Designing a minibinder against a Uma2 family endonuclease

An exposed strand edge poses a two-part chemical problem. Its backbone offers hydrogen bonds in a fixed geometry, and any partner that takes them up must also accommodate the surrounding side chains. On this target, a Uma2 family endonuclease from Verrucomicrobiota, those include greasy isoleucines and a methionine, with charged glutamates and arginines close by.

The target sequence is: MLAPMQTAPLPRPPARRLWTFDEMAAELSESNLPTELWDGEIIMSPAPRPSHQMIVARTWETINRHVKSRQLGQVFLSPVDVVFSGTKAVQPDVVFVATAQADIVQNCIRGVPDLLVEVISEGSWRRDRVDKKALFEQFGVAEYWIIEPDSRLIEVFALRNGAYQLHARGTGATAVASNLLPGLAVSFDELER

The starting minibinder, 63 residues long, is: SDKIRIRYMRVWNVTRDEQGKLVLWFRANVRIEDDDGNISYDEKDGWLLLDSRFNFEKDEFFD

This is the structural model for those sequences.
């Protein structure tokens, strides 16, 4: 007679450790959950809701149509890893890399993209508005979009003299223009359609 | 009677159990809805088994 095997983890938690991106990627290579690395600390989130994915996809489509028709570079849809350093890696919702820096696009993006978009989800407000804004400013991401579905808000931040300045904001039907990509403007209502 | 939902996890270690399944050790940001419908947020320590199919088998919080 076979007894059932005990599969429970050890009763005492292990010591906290810090990770590099390459260590995390190797250990969690089979995971499909949204996963980021912040100063060596792994942050995992639930899979995005369909409503979040629709806004992300339409934001990607809007930026990609503008970029592709003008041959300005490449636009990526999450999930995609952006590795700023060995201990700092994020998965932005939309990533634009200009042709001039195409060399950062490898098996993941290793370097500083030109434009990043985050669509706020439940639990991400501080991370997107405070932590990621500061990170992207520090590493020199030229333009950062924050899209907040609950308030139907789009904000565009442009890097000027090493600091983000609010370039444009709008709610609902009010179009919001990119600074980095002249001629690109979108309203929240267009992303919700 | 409280409803608790994980919003994200800070995974501070990954180990394997005796069967080779991944064990995530984490501090979770959680949303708590009480019986009266009041919403609050907290952080709770826990662990989670992640099998070879990348499905969660079991959650447990340290309290």
């Amino acid at each position: 007679m076979l007894a059932p095997m005990q599969t429970a983890p050890l009763p005492r938690p292990p010591a906290r450790r810090l990770w590099t991106f390459d260590e995390m990627a190797a250990e969690l290579s089979e995971s499909n959950l949204p996963t980021e690395l912040w100063d060596g600390e792994i942050i995992m989130s639930p899979a995005p809701r369909p409503s979040h994915q629709m806004i992300v996809a339409r934001t990607w489509e809007t930026i990609n149509r503008h970029v592709k028709s003008r041959q300005l570079g490449q636009v990526f849809l999450s999930p995609v890893d952006v590795v700023f350093s060995g201990t700092k890696a994020v998965q932005p919702d939309v990533v634009f890399v200009a042709t001039a820096q195409a060399d950062i696009v490898q098996n993941c993006i290793r370097g500083v993209p030109d434009l990043l978009v985050e669509v706020i989800s439940e639990g991400s407000w501080r991370r997107d508005r405070v932590d990621k804004k500061a990170l992207f400013e520090q590493f020199g991401v030229a333009e950062y979009w924050i899209i907040e579905p609950d308030s139907r808000l789009i904000e565009v931040f442009a890097l000027r003299n090493g600091a983000y300045q609010l370039h444009a904001r709008g709610t609902g039907a009010t179009a919001v223009a990119s600074n980095l990509l002249p001629g690109l403007a979108v309203s929240f209502d267009e992303l919700e359609r | 009677s409280d409803k608790i939902r994980i919003r994200y996890m800070r995974v501070w270690n990954v180990t394997r159990d005796e069967q080779g399944k991944l064990v995530l050790w984490f501090r979770a940001n959680v949303r708590i809805e009480d019986d009266d419908g009041n919403i609050s947020y907290d952080e709770k320590d826990g662990w989670l088994l992640l099998d070879s199919r990348f499905n969660f088998e079991k959650d447990e919080f340290f309290d």

Every structure and outcome here is a computed prediction, with no laboratory measurement behind it.

In the starting model, the binder's first strand runs along the site. Its Met9, Val11 and Trp12 make backbone hydrogen bonds with target Met44, Ile42 and Arg17, respectively. Near either end, binder Arg5 and Arg16 form salt bridges with target Glu122 and Glu27. Each candidate is made from the best design so far, called the parent, and compared with it.

First comes Val14His + Phe54Arg + Phe62Met. Predicted call: little effect on binding. Binder His14 keeps valine's contacts with target Trp19 and Leu28 but drops Glu27. Arginine at binder position 54 gives up the phenylalanine's contact with target Glu30, while the new methionine reaches target Leu10. These changes may offset one another, or each may matter little. The starting design remains the parent.

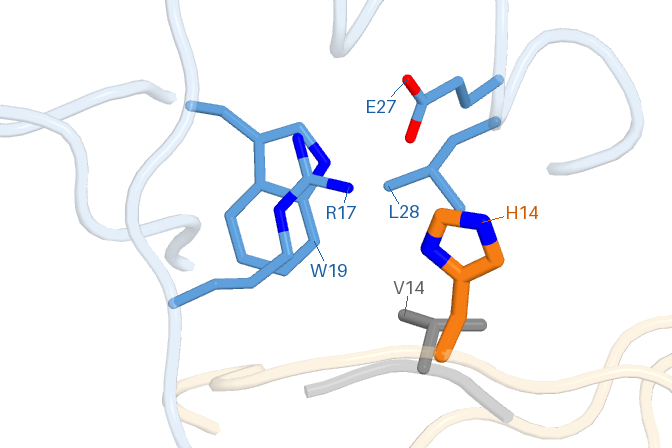
Val14His beside target Trp19, Glu27 and Leu28, with the old side chain in gray, the new one in orange and target residues in blue. The close-ups each come from a single predicted structure, whose polar contacts are dashed; the text counts only contacts that most of the models share.

Here's the takeaway for Arg7Trp + Tyr8Gly: predicted binding deteriorates. In the parent, these first-strand residues rest against target Gly123 and Ile43. The candidate cannot be placed reliably on the target, so its contacts are unknown. Glycine removes the ring that covers Ile43 and tends to destabilize strands, which is a plausible cause, although the bulky tryptophan could also contribute. Neither mutation is kept.

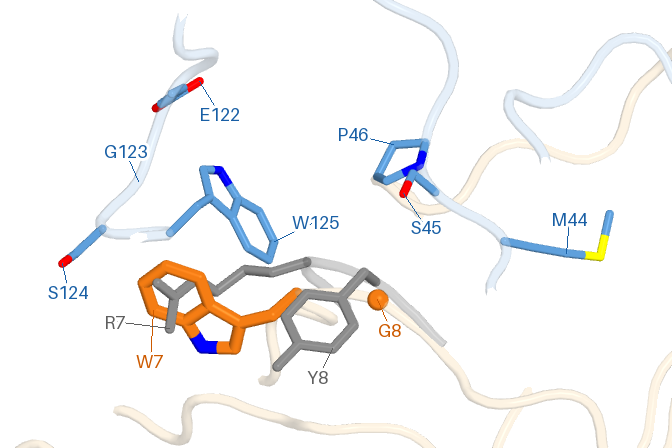
Arg7Trp + Tyr8Gly with target Met44, Pro46, Glu122 and Gly123.

Status of Arg5Lys + Asp17Asn: predicted affinity stays near the parent's. Lysine preserves the positive charge at binder position 5, but it loses the salt bridge to target Glu122 and sits near the like charge of target Arg49. Binder position 17 has no stable contact in either form. That salt bridge therefore looks dispensable, and the parent stays.

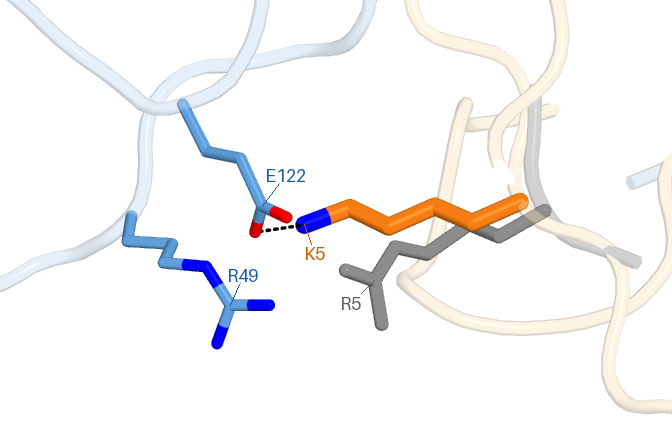
Arg5Lys with target Arg49 and Glu122.

Next is Arg7Leu + Val14Ile, and the predicted call is enhanced binding. Binder Leu7 lies against target Glu122 as well as Gly123. Binder Ile14 meets the same target residues as valine does, Trp19, Glu27 and Leu28, and binder Leu22 gains a contact with that glutamate. Isoleucine keeps valine's strand-friendly branching and adds a carbon that may fill the patch better, but either mutation could be responsible. This candidate becomes the parent.

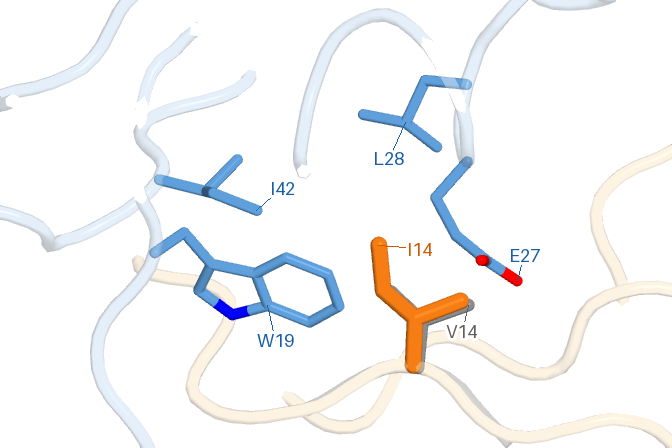
Val14Ile among target Trp19, Glu27, Leu28 and Ile42.

For Tyr41Arg + Phe56Tyr + Glu60Asp, the takeaway is that modelled binding holds steady. Phe56, in a binder loop, touches target Leu33, Met44, Ser45 and Pro46, and tyrosine holds none of these contacts. Binder position 41 only grazes the target before and after, and position 60 stays clear of it. The contacts do not explain why losing the loop's packing costs so little. The parent is unchanged.

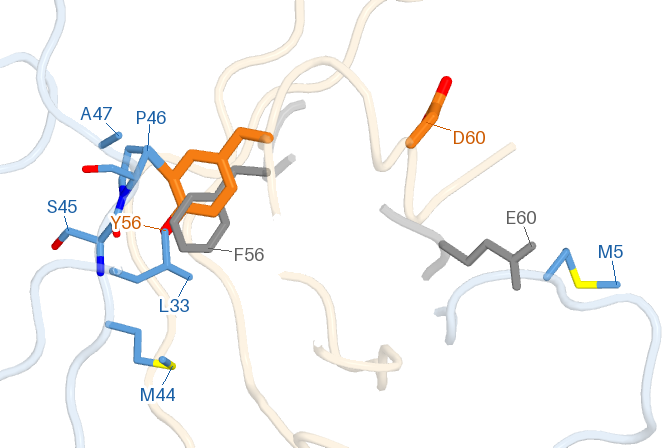
Phe56Tyr + Glu60Asp with target Leu33, Met44, Ser45 and Pro46.

Status of Arg5His + Leu49Glu: computed affinity is retained. At binder position 5, histidine only brushes target Arg49 and Glu122, giving up both a repulsion from the first and a salt bridge to the second. The two effects may roughly cancel. Binder position 49, on the third strand, has no lasting contact either way. Neither mutation goes forward.

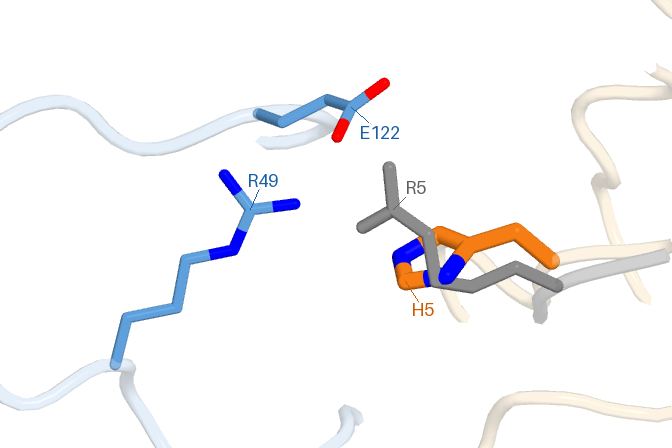
Arg5His near target Arg49 and Glu122.

Now consider Val11Ile + Trp12Glu + Phe54Gly. Predicted call: stronger binding. Binder Ile11 keeps the backbone bond to target Ile42 and sets a larger hydrophobic group against Ile42 and Met44. Binder Glu12 loses tryptophan's hydrogen bond to the backbone of target Pro14 but stays paired with target Arg17. It also lies against target Arg16, where a negative charge may help, though no salt bridge appears.

In the loop, binder Gly54 gives up packing against target Leu33. The whole binder shifts, and its Arg16 loses the salt bridge to target Glu27. With so much moving, no single mutation can take the credit. All three pass into the new parent.

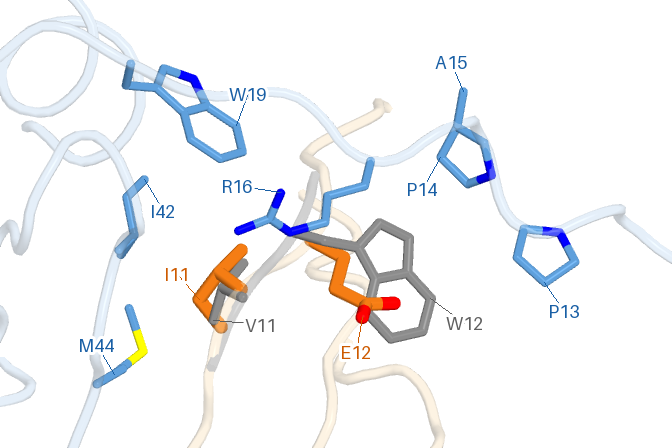
Trp12Glu + Val11Ile with target Pro14, Arg16, Ile42 and Met44.

Here's the takeaway for Leu24Lys: predicted binding deteriorates sharply. Leu24 reaches from the binder's second strand to target Met44. Lysine finds no stable contact, and the binder moves. Since this mutation comes alone, the loss belongs to this position, probably because a charged side chain is a poor cover for a greasy methionine. Leucine stays.

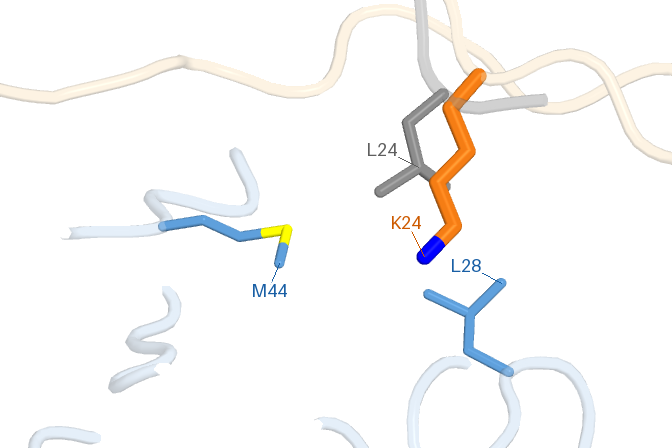
Leu24Lys with target Leu28 and Met44.

Status of Gly54Asn: expected affinity is about level with the parent's. The binder's glycine skims target Glu30 and Ser31, whereas asparagine settles against target Leu33. As the pose shifts, binder Phe56 picks up target Ser45 and Pro46, and binder Phe62 leaves target Pro13. The extra loop packing brings no clear benefit, so glycine remains.

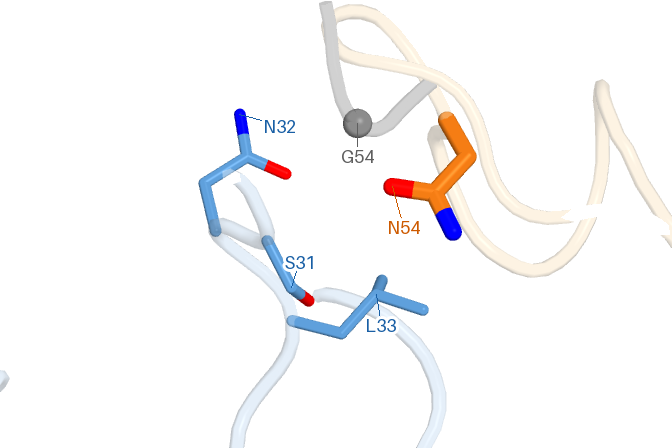
Gly54Asn near target Ser31, Asn32 and Leu33, with the old binder laid onto the new pose.

The predicted call for Leu7Glu + Leu22Gly + Leu24His is reduced binding. Binder Glu7 loses leucine's packing against target Glu122, perhaps through charge repulsion. On the binder's second strand, Gly22 drops some faint contacts, and His24 trades target Met44 for Leu28. Leaving Met44 echoes the lysine result, although the blame cannot be divided among these mutations. The parent stands.

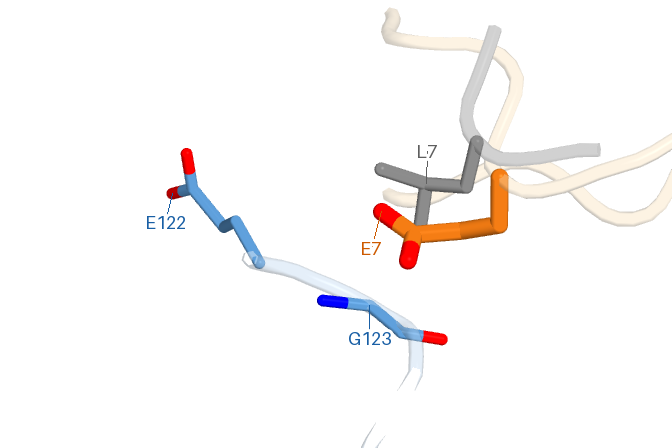
Leu7Glu beside target Glu122 and Gly123.

The takeaway for Tyr41His is that computed binding holds steady. This tyrosine on the binder's third strand only just reaches target Glu122, and histidine makes no regular contact, so there seems little to lose. Binder Trp25 gains a contact with target Pro11 to no clear effect. Tyrosine is kept.

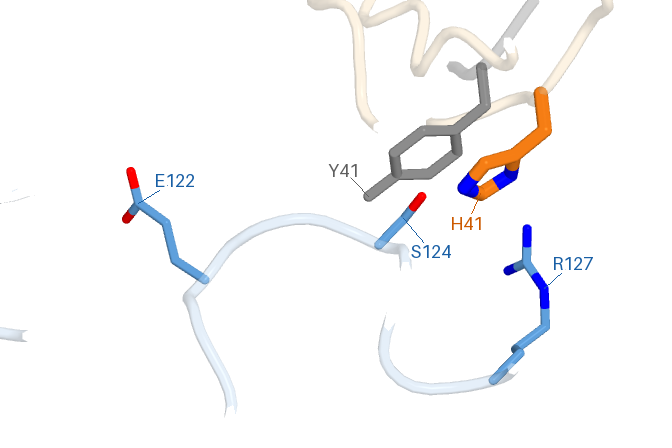
Tyr41His with target Glu122, Ser124 and Arg127.

Status of Ile14Glu: predicted affinity falls below the parent's. The binder's isoleucine nestles against target Trp19 and Leu28. Glutamate loses both contacts and brings a negative charge close to target Glu27, while binder Met9 stops packing against target Met44. Lost hydrophobic contact and added repulsion are the likely causes, and isoleucine stays.

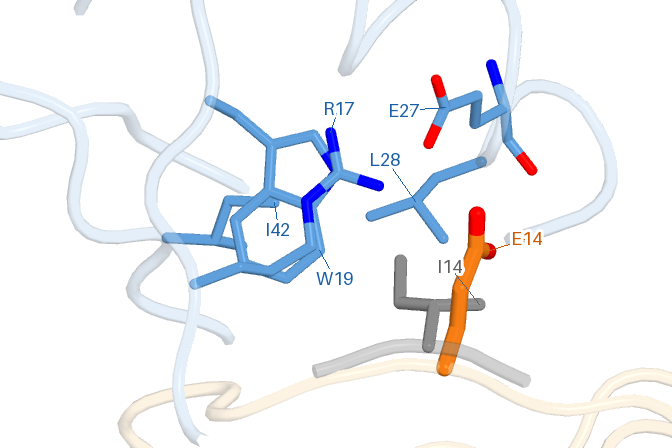
Ile14Glu among target Trp19, Glu27 and Leu28.

Next comes Met9Tyr. Predicted call: enhanced binding. Both binder residues pair with the backbone of target Met44 and pack against it, but a flat aromatic ring may suit methionine's polarizable sulfur better. Other contacts appear too: binder Ile6 meets target Pro46, binder Tyr41 hydrogen bonds to target Glu122, and binder Gly54 forms a backbone bond with target Asn32. The mutation earns the credit, whether it acts locally or by reseating the interface. This candidate is the new parent.

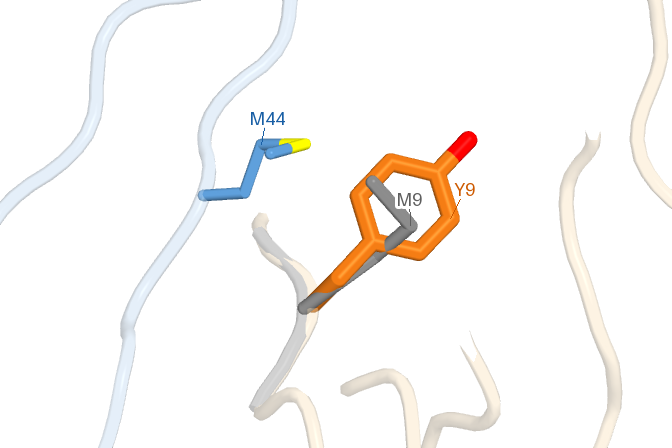
Met9Tyr beside target Met44.

Here's the takeaway for Asn13Asp + Lys44Ser + Gly54Phe: modelled binding deteriorates greatly. Binder Asn13 touches target Pro14 and Arg17 and hydrogen bonds to the backbone of Ala15. Aspartate, whose side chain cannot donate such a bond, touches only target Pro13. Binder Phe54 swaps the backbone bond to target Asn32 for packing against Leu33 and Met44, and the pose shifts. Binder position 44 stays off the interface. Either lost hydrogen bond could matter, and none of the mutations is kept.

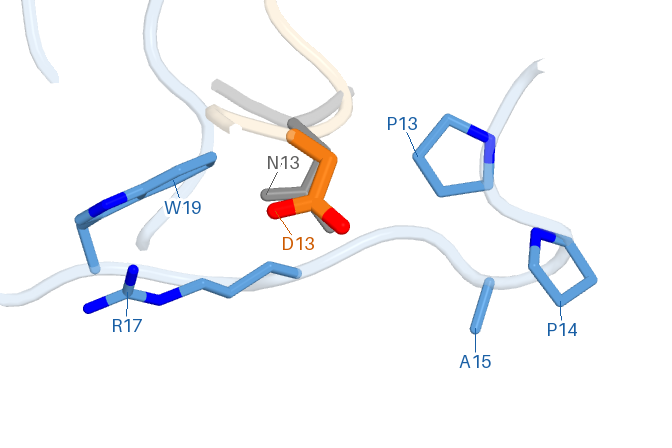
Asn13Asp with target Pro13, Pro14, Ala15 and Arg17.

Status of Arg10Leu + Lys21Arg + Arg53Ser: predicted affinity is diminished. Binder Arg10 lies across target Glu41 and Ile43, a pair that suits its charged tip and long hydrocarbon stem. Leucine makes only glancing contact with target Ile42 and Ile43. Contacts at the other two mutated positions do not change, which makes Arg10Leu the leading suspect without isolating it. The parent carries on.

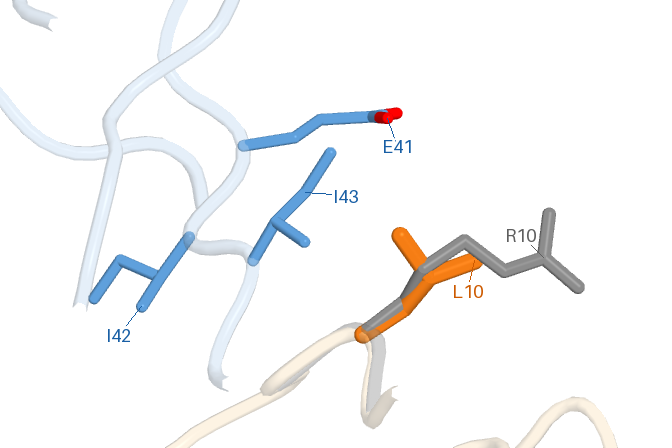
Arg10Leu alongside target Glu41, Ile42 and Ile43.

Now take Glu12Pro. Predicted call: much weaker binding. In the model, the binder's proline still touches target Arg16 and keeps a backbone bond to target Arg17, so the local contacts do not explain the drop. Farther away, binder Tyr41 loses its bond to target Glu122. Proline lacks a backbone NH and restricts the chain's angles, so it may strain the first strand. Glutamate stays.

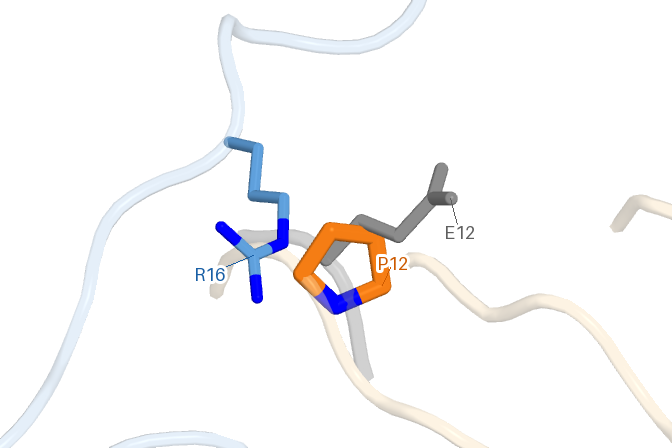
Glu12Pro next to target Arg16.

For Ile11Met + Tyr41Asn, the takeaway is that computed binding deteriorates. Binder Met11 keeps isoleucine's contacts and adds target Trp19, while binder Asn41 loses the hydrogen bond to target Glu122. Binder Ile6 and Gly54 also lose their links to target Pro46 and Asn32. Flexible methionine may brace the strand less well than branched isoleucine, but the two mutations cannot be separated here. Both are left behind.

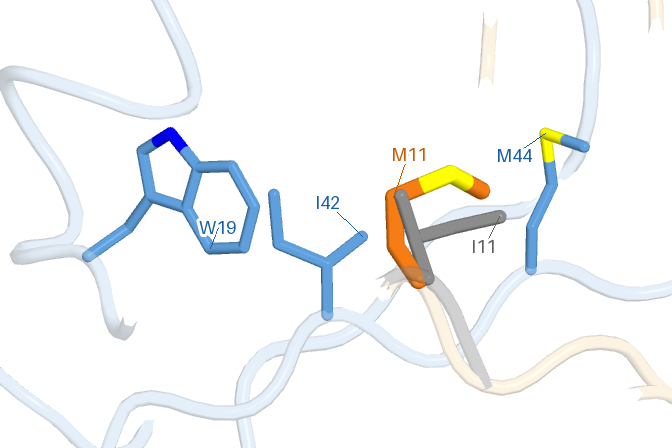
Ile11Met among target Trp19, Ile42 and Met44.

Status of Phe56Pro: predicted affinity is retained from the parent. Proline in this binder loop touches target Leu33, as phenylalanine does. Elsewhere, gains such as a salt bridge from binder Arg16 to target Glu30 may balance losses such as the bond from binder Tyr41 to target Glu122. The parent keeps its place.

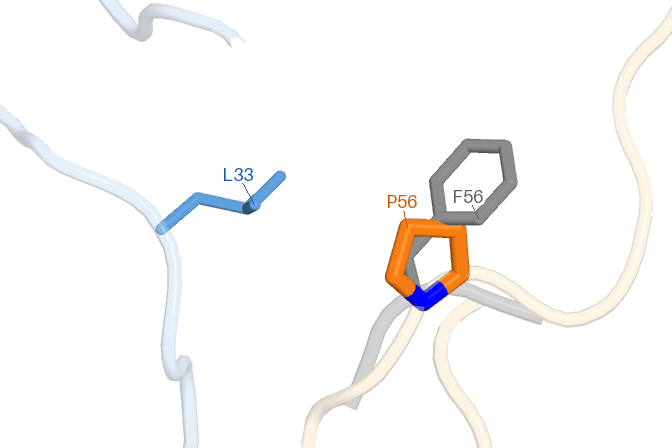
Phe56Pro beside target Leu33.

The best design overall is the Met9Tyr candidate, which carries Arg7Leu + Met9Tyr + Val11Ile + Trp12Glu + Val14Ile + Phe54Gly relative to the start. It is predicted to bind far better than the starting design, and its interface is modelled with confidence.

Its sequence is: SDKIRILYYRIENITRDEQGKLVLWFRANVRIEDDDGNISYDEKDGWLLLDSRGNFEKDEFFD

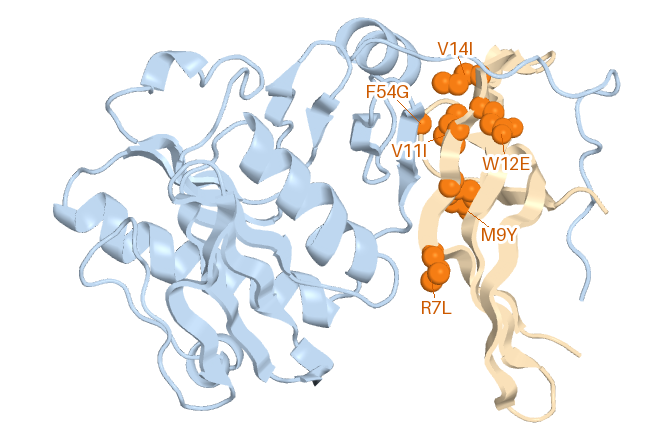
The whole final complex, with the target in pale blue, the binder in pale orange and side chains that differ from the start as orange spheres.

Against this target, the predictions favor a regular first strand whose positions 9, 11 and 12 pair with the backbone of target Met44, Ile42 and Arg17. They favor hydrophobic cover for target Met44, supplied here by binder Tyr9, Ile11 and Leu24, and an uncharged side chain such as isoleucine at binder position 14, facing target Trp19 and Leu28. On the less direct evidence of combined mutations, they also favor the binder's leucine at 7, tyrosine at 8, arginine at 10 and hydrogen-bonding asparagine at 13. Binder positions 5, 41 and 56 appear more forgiving.

The clearest things to avoid in the binder are proline at 12, a negative charge at 14 and lysine at 24, with glycine at 8 also suspect. Salt bridges at the rim can come and go with little predicted cost, so the models give priority to the paired strand and the hydrophobic side chains around it.